# Designing a minibinder against profilin

The target is profilin, a small actin-binding protein, here from a fungus of the Sordariomyceta.

Target sequence: MSWQAYVDSSLVGSGHLDKGAIISVAGDSVWATTPGFTVQPTETKNVVAALAGGDAADKLWTEGIYIAGERFVVFKAEGRSIYGRKGREGIVIVKTTQAILIGHYGDGVQAGNAASTVENLGDYLVKSGY

The starting binder, 75 residues long: MSEEELDEIISAITARAKKKFPKVSARTLAEILRLLAKEYPPEELEKRLFAIARPRNARAELLERRGGKHGKNNQ

Predicted complex (target, then binder):
Amino acid sequence: MSWQAYVDSSLVGSGHLDKGAIISVAGDSVWATTPGFTVQPTETKNVVAALAGGDAADKLWTEGIYIAGERFVVFKAEGRSIYGRKGREGIVIVKTTQAILIGHYGDGVQAGNAASTVENLGDYLVKSGY
Amino acid sequence: MSEEELDEIISAITARAKKKFPKVSARTLAEILRLLAKEYPPEELEKRLFAIARPRNARAELLERRGGKHGKNNQ
Repeated sequence: MSWQAYVDSSLVGSGHLDKGAIISVAGDSVWATTPGFTVQPTETKNVVAALAGGDAADKLWTEGIYIAGERFVVFKAEGRSIYGRKGREGIVIVKTTQAILIGHYGDGVQAGNAASTVENLGDYLVKSGY
Repeated sequence: MSEEELDEIISAITARAKKKFPKVSARTLAEILRLLAKEYPPEELEKRLFAIARPRNARAELLERRGGKHGKNNQ
């Protein structure tokens, strides 16, 4: 299955996300994304730094996290995962061995369902070596 | 109040608290604040967070001066 198929089918096709992206774990390459969902290079660098911990992780709680030009207030950041929200929308970020998964959900979606969708794909990829 | 307005209030209070109480992690401040938000209206959140954070910051600062992170820096 191609990386774009994971975005289109496993993430967006779940019905719990309206946009998704998969990037390299180093944050230097976008492997697949929903058309129009443009995660910026500065944003991926910050995601990588925040997932590594330290000052960048602590700053998530005061600065939020930016994805595709939008700011999300972080309400969970532990282990391999960062969850943020902007009103009724939200973002779910999950690190795997080789990738970072980014899912966006819109109004009318429960954050827990969106988070489970991205976390489940993350688990599958890790078991598959990714 | 909308969820977006509350989120922005929490973020702003966390930022001010981190600036005033730098020895307490921003994660800890935000977690305490979200617990307070379950019990108190938004206008009470900052003073209640500060009351909790102030002694924690003072204790962390005191422990650091006695040579915690800095080793044998003083008596």

The site spans a profilin helix bearing Asp58, Trp61 and Thr62, and neighboring strands bearing Arg71, Val73, Phe75, Glu78 and Arg85. The binder meets it with its first two helices. All structures and binding outcomes here are computed, not measured.

Each mutant is built on, and compared with, the best design so far, called the current lead.

## Arg27→Val

Carrying Arg27→Val, the binder is predicted to bind far less readily. The helix 2 arginine packs against profilin's Trp61, forms a salt bridge with Glu78 and hydrogen-bonds through its backbone to Asp58. The mutant has no reliable pose, perhaps because valine lacks both reach and charge.

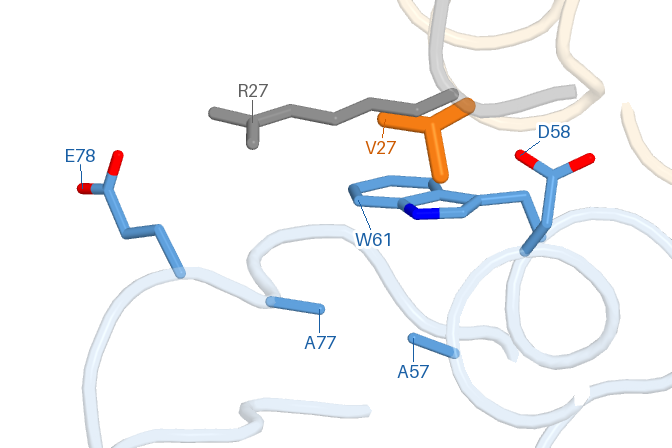
Arg27→Val overlaid on the earlier pose near profilin's Asp58, Trp61 and Glu78, with the old side chain gray, the new orange and target residues blue. Dashes in these pictures mark polar contacts in a single prediction; the description keeps to bonds found in a majority of the models.

## Ser25→Phe

With Ser25→Phe installed, the binder is expected to be far inferior. This loop serine only grazes profilin's Asp58, yet the mutant cannot be placed confidently. A bulky ring may not fit beside that carboxylate.

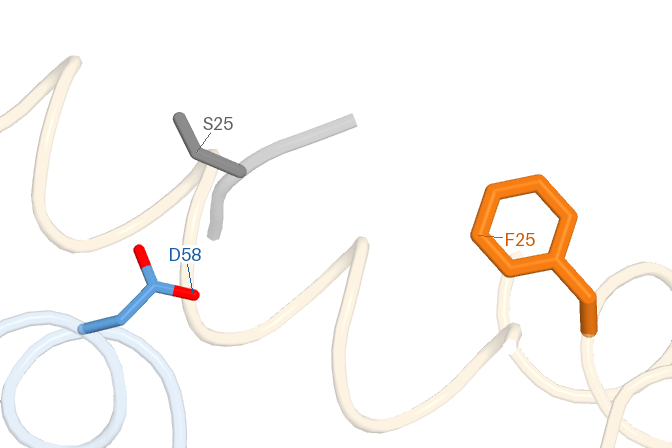
Ser25→Phe overlaid on the earlier pose beside profilin's Asp58.

## Ala15→Leu

Modelling Ala15→Leu suggests essentially unchanged binding. Both side chains rest on profilin's Thr62 from helix 1, so the extra bulk appears tolerated but unrewarded. The starting design remains the current lead.

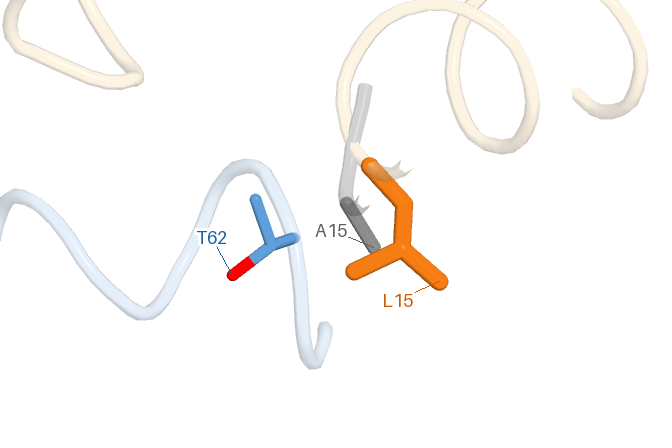
Ala15→Leu beside profilin's Thr62.

## Thr14→Arg

Thr14→Arg seems to diminish predicted affinity sharply. The helix 1 threonine lightly touches profilin's Trp61 and Thr62, whereas the mutant finds no dependable pose. A long, charged side chain may crowd this spot.

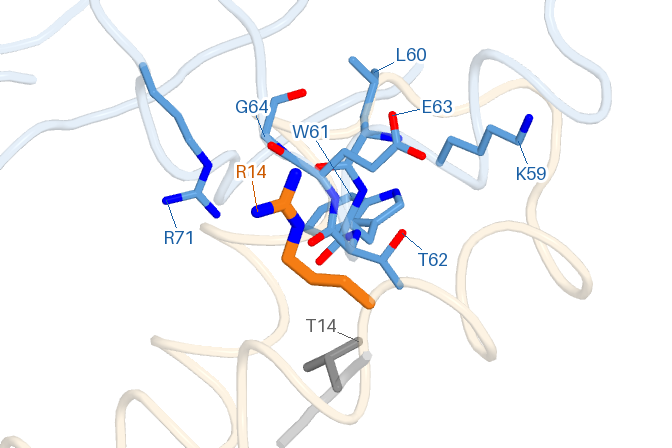
Thr14→Arg overlaid on the earlier pose near profilin's Trp61 and Thr62.

## Asp7→Glu

Given Asp7→Glu, the binder is predicted to bind less readily. From helix 1, the aspartate packs against profilin's Val73 and Arg85 and forms a salt bridge with the latter. Glutamate keeps the charge, but the pose becomes uncertain, suggesting that length matters.

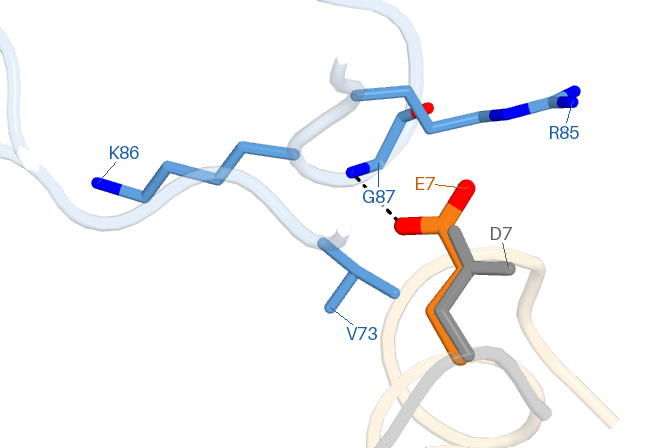
Asp7→Glu near profilin's Val73 and Arg85.

## Arg27→Lys/Leu35→Lys

With Arg27→Lys/Leu35→Lys installed, the binder is predicted to be superior. Lys27 keeps the backbone hydrogen bond to profilin's Asp58 and the packing on Trp61, although the Glu78 salt bridge is absent from this model. Position 35, also in helix 2, makes no lasting contact either way. The contacts do not explain the gain, and neither change can be credited alone. This mutant becomes the current lead.

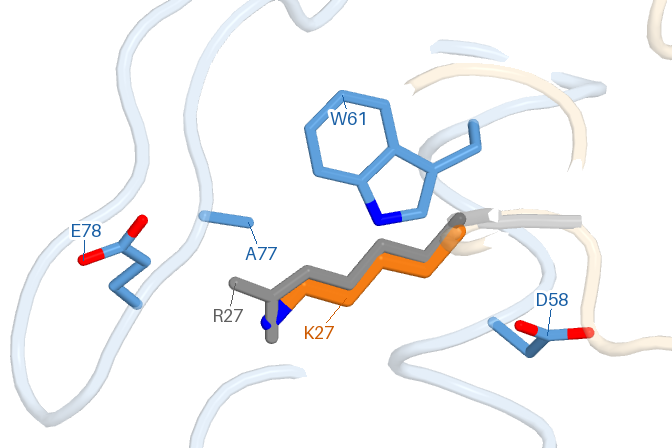
Arg27→Lys near profilin's Asp58, Trp61 and Glu78.

## Asp7→Glu in the Lys27/Lys35 background

Modelling Asp7→Glu on the current lead suggests poorer binding. The salt bridge to profilin's Arg85 gives way to glancing contact with Val73 and Arg85. In both backgrounds, one extra methylene probably misplaces the carboxylate.

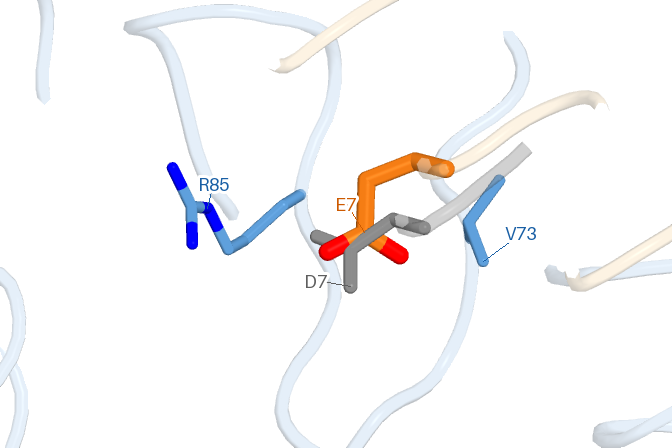
Asp7→Glu beside profilin's Val73 and Arg85.

## Ser11→Phe/Ala30→Phe

Ser11→Phe/Ala30→Phe seems to diminish predicted affinity. In helix 1, Ser11 only brushes the target here, whereas Phe11 lies against profilin's Trp61 through Gly64, Phe72 and Val73. In helix 2, Phe30 keeps alanine's contact with Trp61 and adds Val73. However, the binder's Arg34 no longer packs on profilin's Phe75. More contact need not mean better fit: one or both rings may displace helix 2.

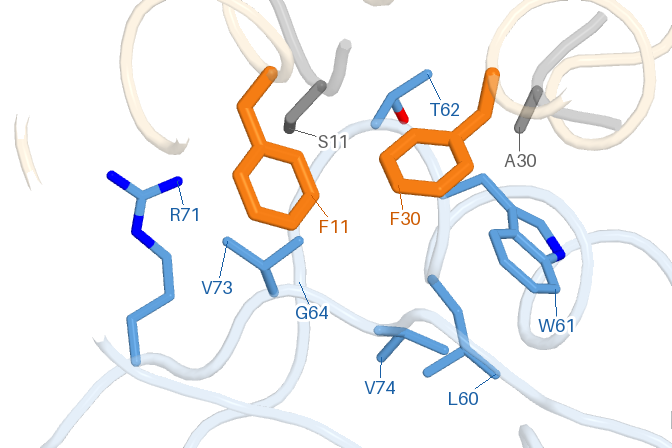
Ser11→Phe/Ala30→Phe near profilin's Trp61, Thr62 and Val73.

## Glu8→Asn/Ala30→Leu

Bearing Glu8→Asn/Ala30→Leu, the binder is expected to bind far less readily. Glu8, in helix 1, forms a salt bridge with profilin's Arg71, and Ala30 sits against Trp61. The mutant has no credible pose; lost charge, added bulk or both could be responsible.

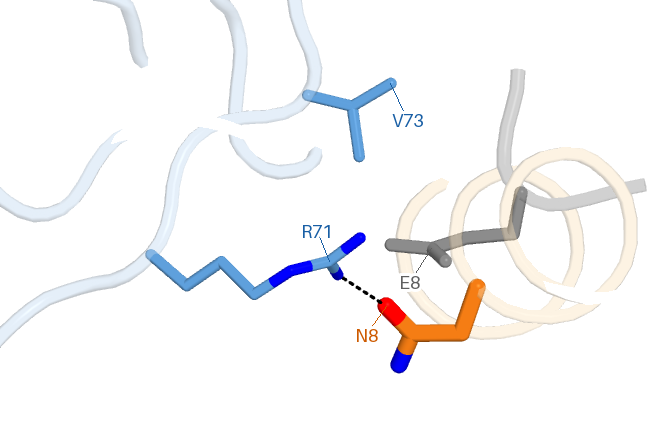
Glu8→Asn near profilin's Arg71 and Val73.

## Glu8→Ala

With Glu8→Ala installed, the binder is predicted to be inferior. Alanine makes no persistent contact in place of the salt bridge to profilin's Arg71. Because this change comes alone, it supports a real contribution from that charge pair.

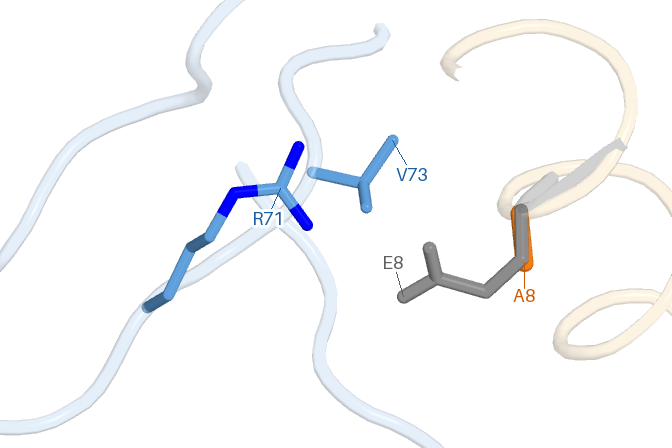
Glu8→Ala near profilin's Arg71 and Val73.

## Arg56→Met

Modelling Arg56→Met suggests better binding. Neither residue makes steady contact with profilin from this helix 3 position, but the binder's Ser11 regains a hydrogen bond to the backbone of profilin's Thr62, seen in the starting design. The effect is presumably indirect, perhaps through the binder's own packing. The change joins the current lead.

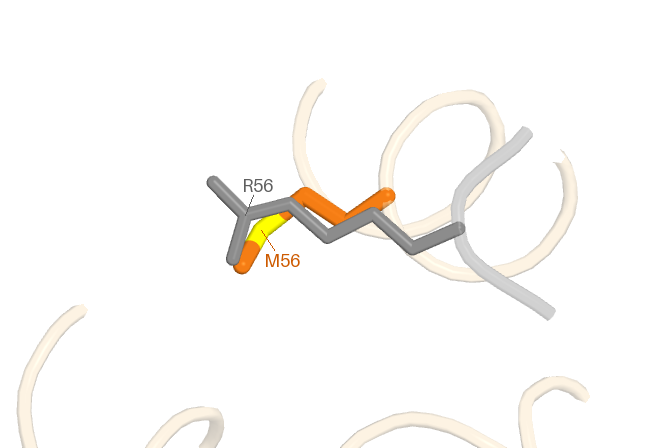
Arg56→Met, with no target residue close enough to be drawn.

## Ala26→Ile

Ala26→Ile seems to diminish predicted affinity greatly. This helix 2 alanine packs against profilin's Asp58 and hydrogen-bonds to it through the backbone. The mutant lacks a trustworthy pose, plausibly because a larger side chain prevents so close an approach.

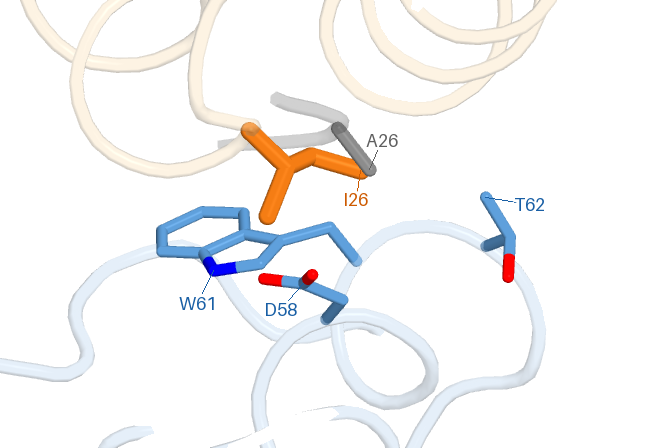
Ala26→Ile near profilin's Asp58, Trp61 and Thr62.

## Glu8→Lys/Ala30→Ile

Carrying Glu8→Lys/Ala30→Ile, the binder is predicted to bind far less readily, and its placement is uncertain. Lysine puts a positive charge where glutamate paired with profilin's Arg71, while isoleucine adds bulk where alanine met Trp61. Their effects cannot be separated.

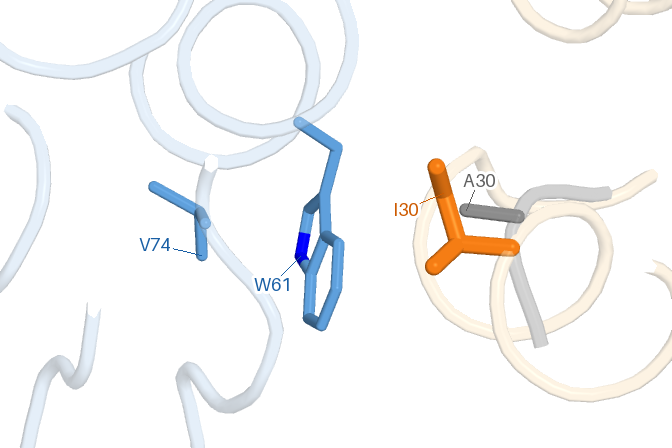
Ala30→Ile near profilin's Trp61 and Val74.

## Glu4→Asp

With Glu4→Asp installed, the binder is expected to be about equivalent. In helix 1, glutamate skims profilin's Lys86 and Gly87. Aspartate settles against Gly87, and the binder's Ser11 gains contact with profilin's Val73. Either acid appears acceptable, and the current lead keeps Glu4.

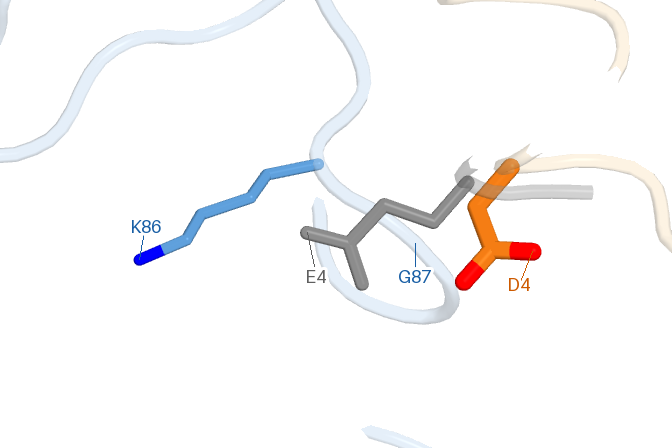
Glu4→Asp beside profilin's Lys86 and Gly87.

## Arg34→His

Modelling Arg34→His suggests poorer binding. The helix 2 arginine lies near profilin's like-charged Arg85, and histidine makes no steady contact. Removing a repulsion should help, so these contacts do not explain the result. Arginine's packing on profilin's Phe75, seen in earlier models, may matter.

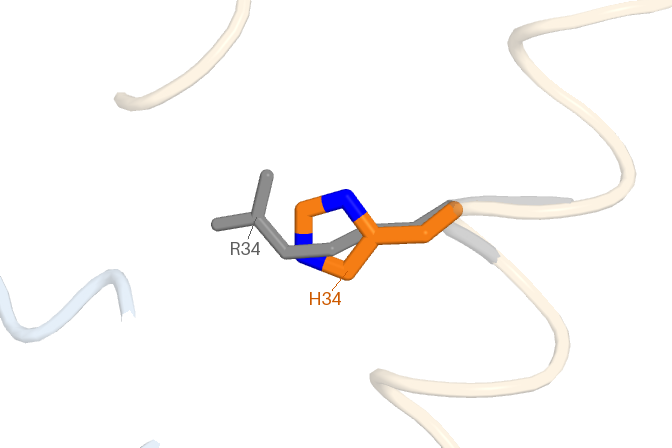
Arg34→His, with the old binder overlaid on the new pose and no target residue close enough to be drawn.

## Ala26→Met

Ala26→Met seems to diminish predicted affinity severely. Alanine's packing and backbone hydrogen bond at profilin's Asp58 give way to an unreliable pose. Flexible methionine fares like branched isoleucine, which points to size as the problem.

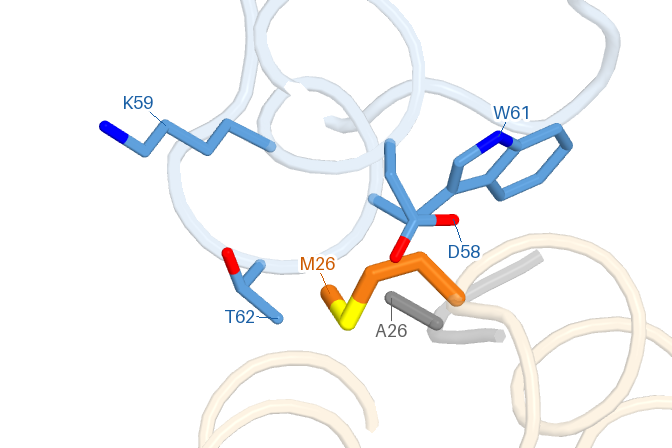
Ala26→Met overlaid on the earlier pose near profilin's Asp58, Trp61 and Thr62.

## Ser11→Val

Given Ser11→Val, the binder is predicted to bind far more readily. Serine hydrogen-bonds to profilin's Arg71 and the Thr62 backbone. Valine gives up both bonds and packs against Thr62 and Val73, while the binder's Thr14 gains packing on profilin's Trp61. A compact nonpolar group probably suits this spot better than a hydroxyl, without the bulk of phenylalanine. This mutant becomes the current lead.

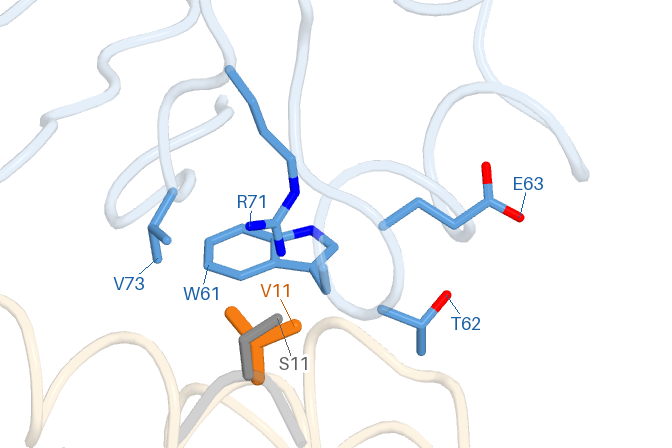
Ser11→Val near profilin's Trp61, Thr62, Arg71 and Val73.

## Arg34→Asn/Lys69→His

With Arg34→Asn/Lys69→His installed, the binder is expected to be far inferior. Arg34 packs on profilin's Phe75 despite the nearby Arg85, whereas asparagine holds no contact. Loop position 69 has no steady contact before or after. Lost reach at 34 would fit the histidine result there, though the pairing leaves the cause open.

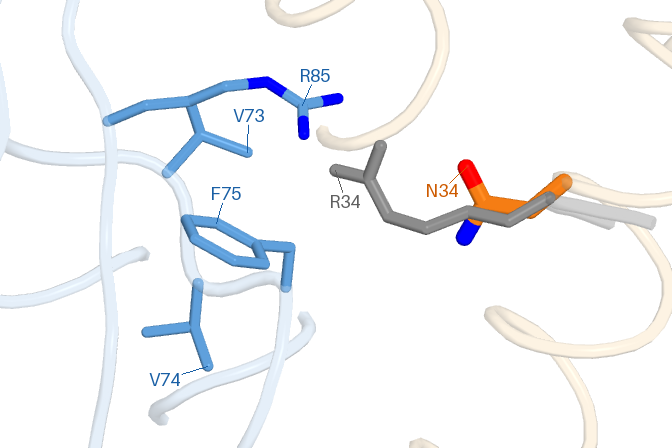
Arg34→Asn near profilin's Phe75 and Arg85.

## What profilin wants from a binder

The best design carries Ser11→Val/Arg27→Lys/Leu35→Lys/Arg56→Met. Its predicted binding is far better than the starting design's, and its interface is modelled confidently.

Final sequence: MSEEELDEIIVAITARAKKKFPKVSAKTLAEILRKLAKEYPPEELEKRLFAIARPMNARAELLERRGGKHGKNNQ

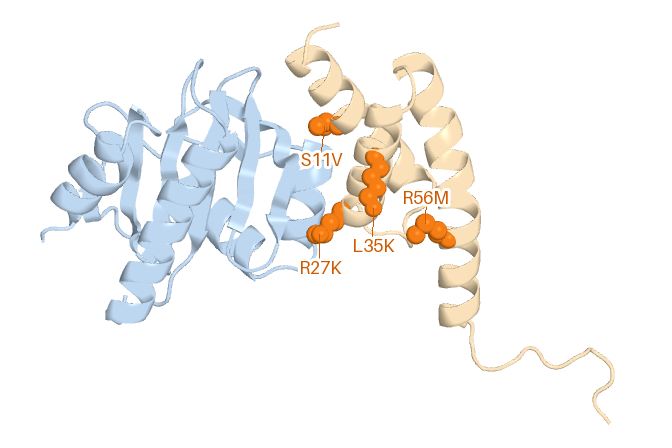
The final complex, with profilin pale blue, the binder pale orange and side chains that differ from the start as orange spheres.

The predictions favor a close-fitting, largely nonpolar center. The binder's Val11, Thr14, Ala15 and Ala30 cover profilin's Trp61, Thr62 and Val73, with valine at 11 giving the clearest gain. Ala26 stays small, apparently letting its backbone reach profilin's Asp58.

Around this center, they favor complementary charges. The binder's Asp7 pairs with profilin's Arg85, Glu8 with Arg71, and Lys18, which is never varied, with Asp58. Long, basic side chains suit binder positions 27 and 34: Lys27 lies on profilin's Trp61 and reaches Glu78 in the final model, and Arg34 rests on Phe75. Away from the interface, Met56 is favored, and Lys35 is kept without a separate test.

Leucine at binder position 15 and aspartate at 4 are tolerated. The predictions discourage bulky replacements at 14, 25 and 26, lengthening Asp7, removing the charge at 8, and short side chains at 27 or 34. Every mutant with a larger residue at 30 also fares worse, although each carries a second change.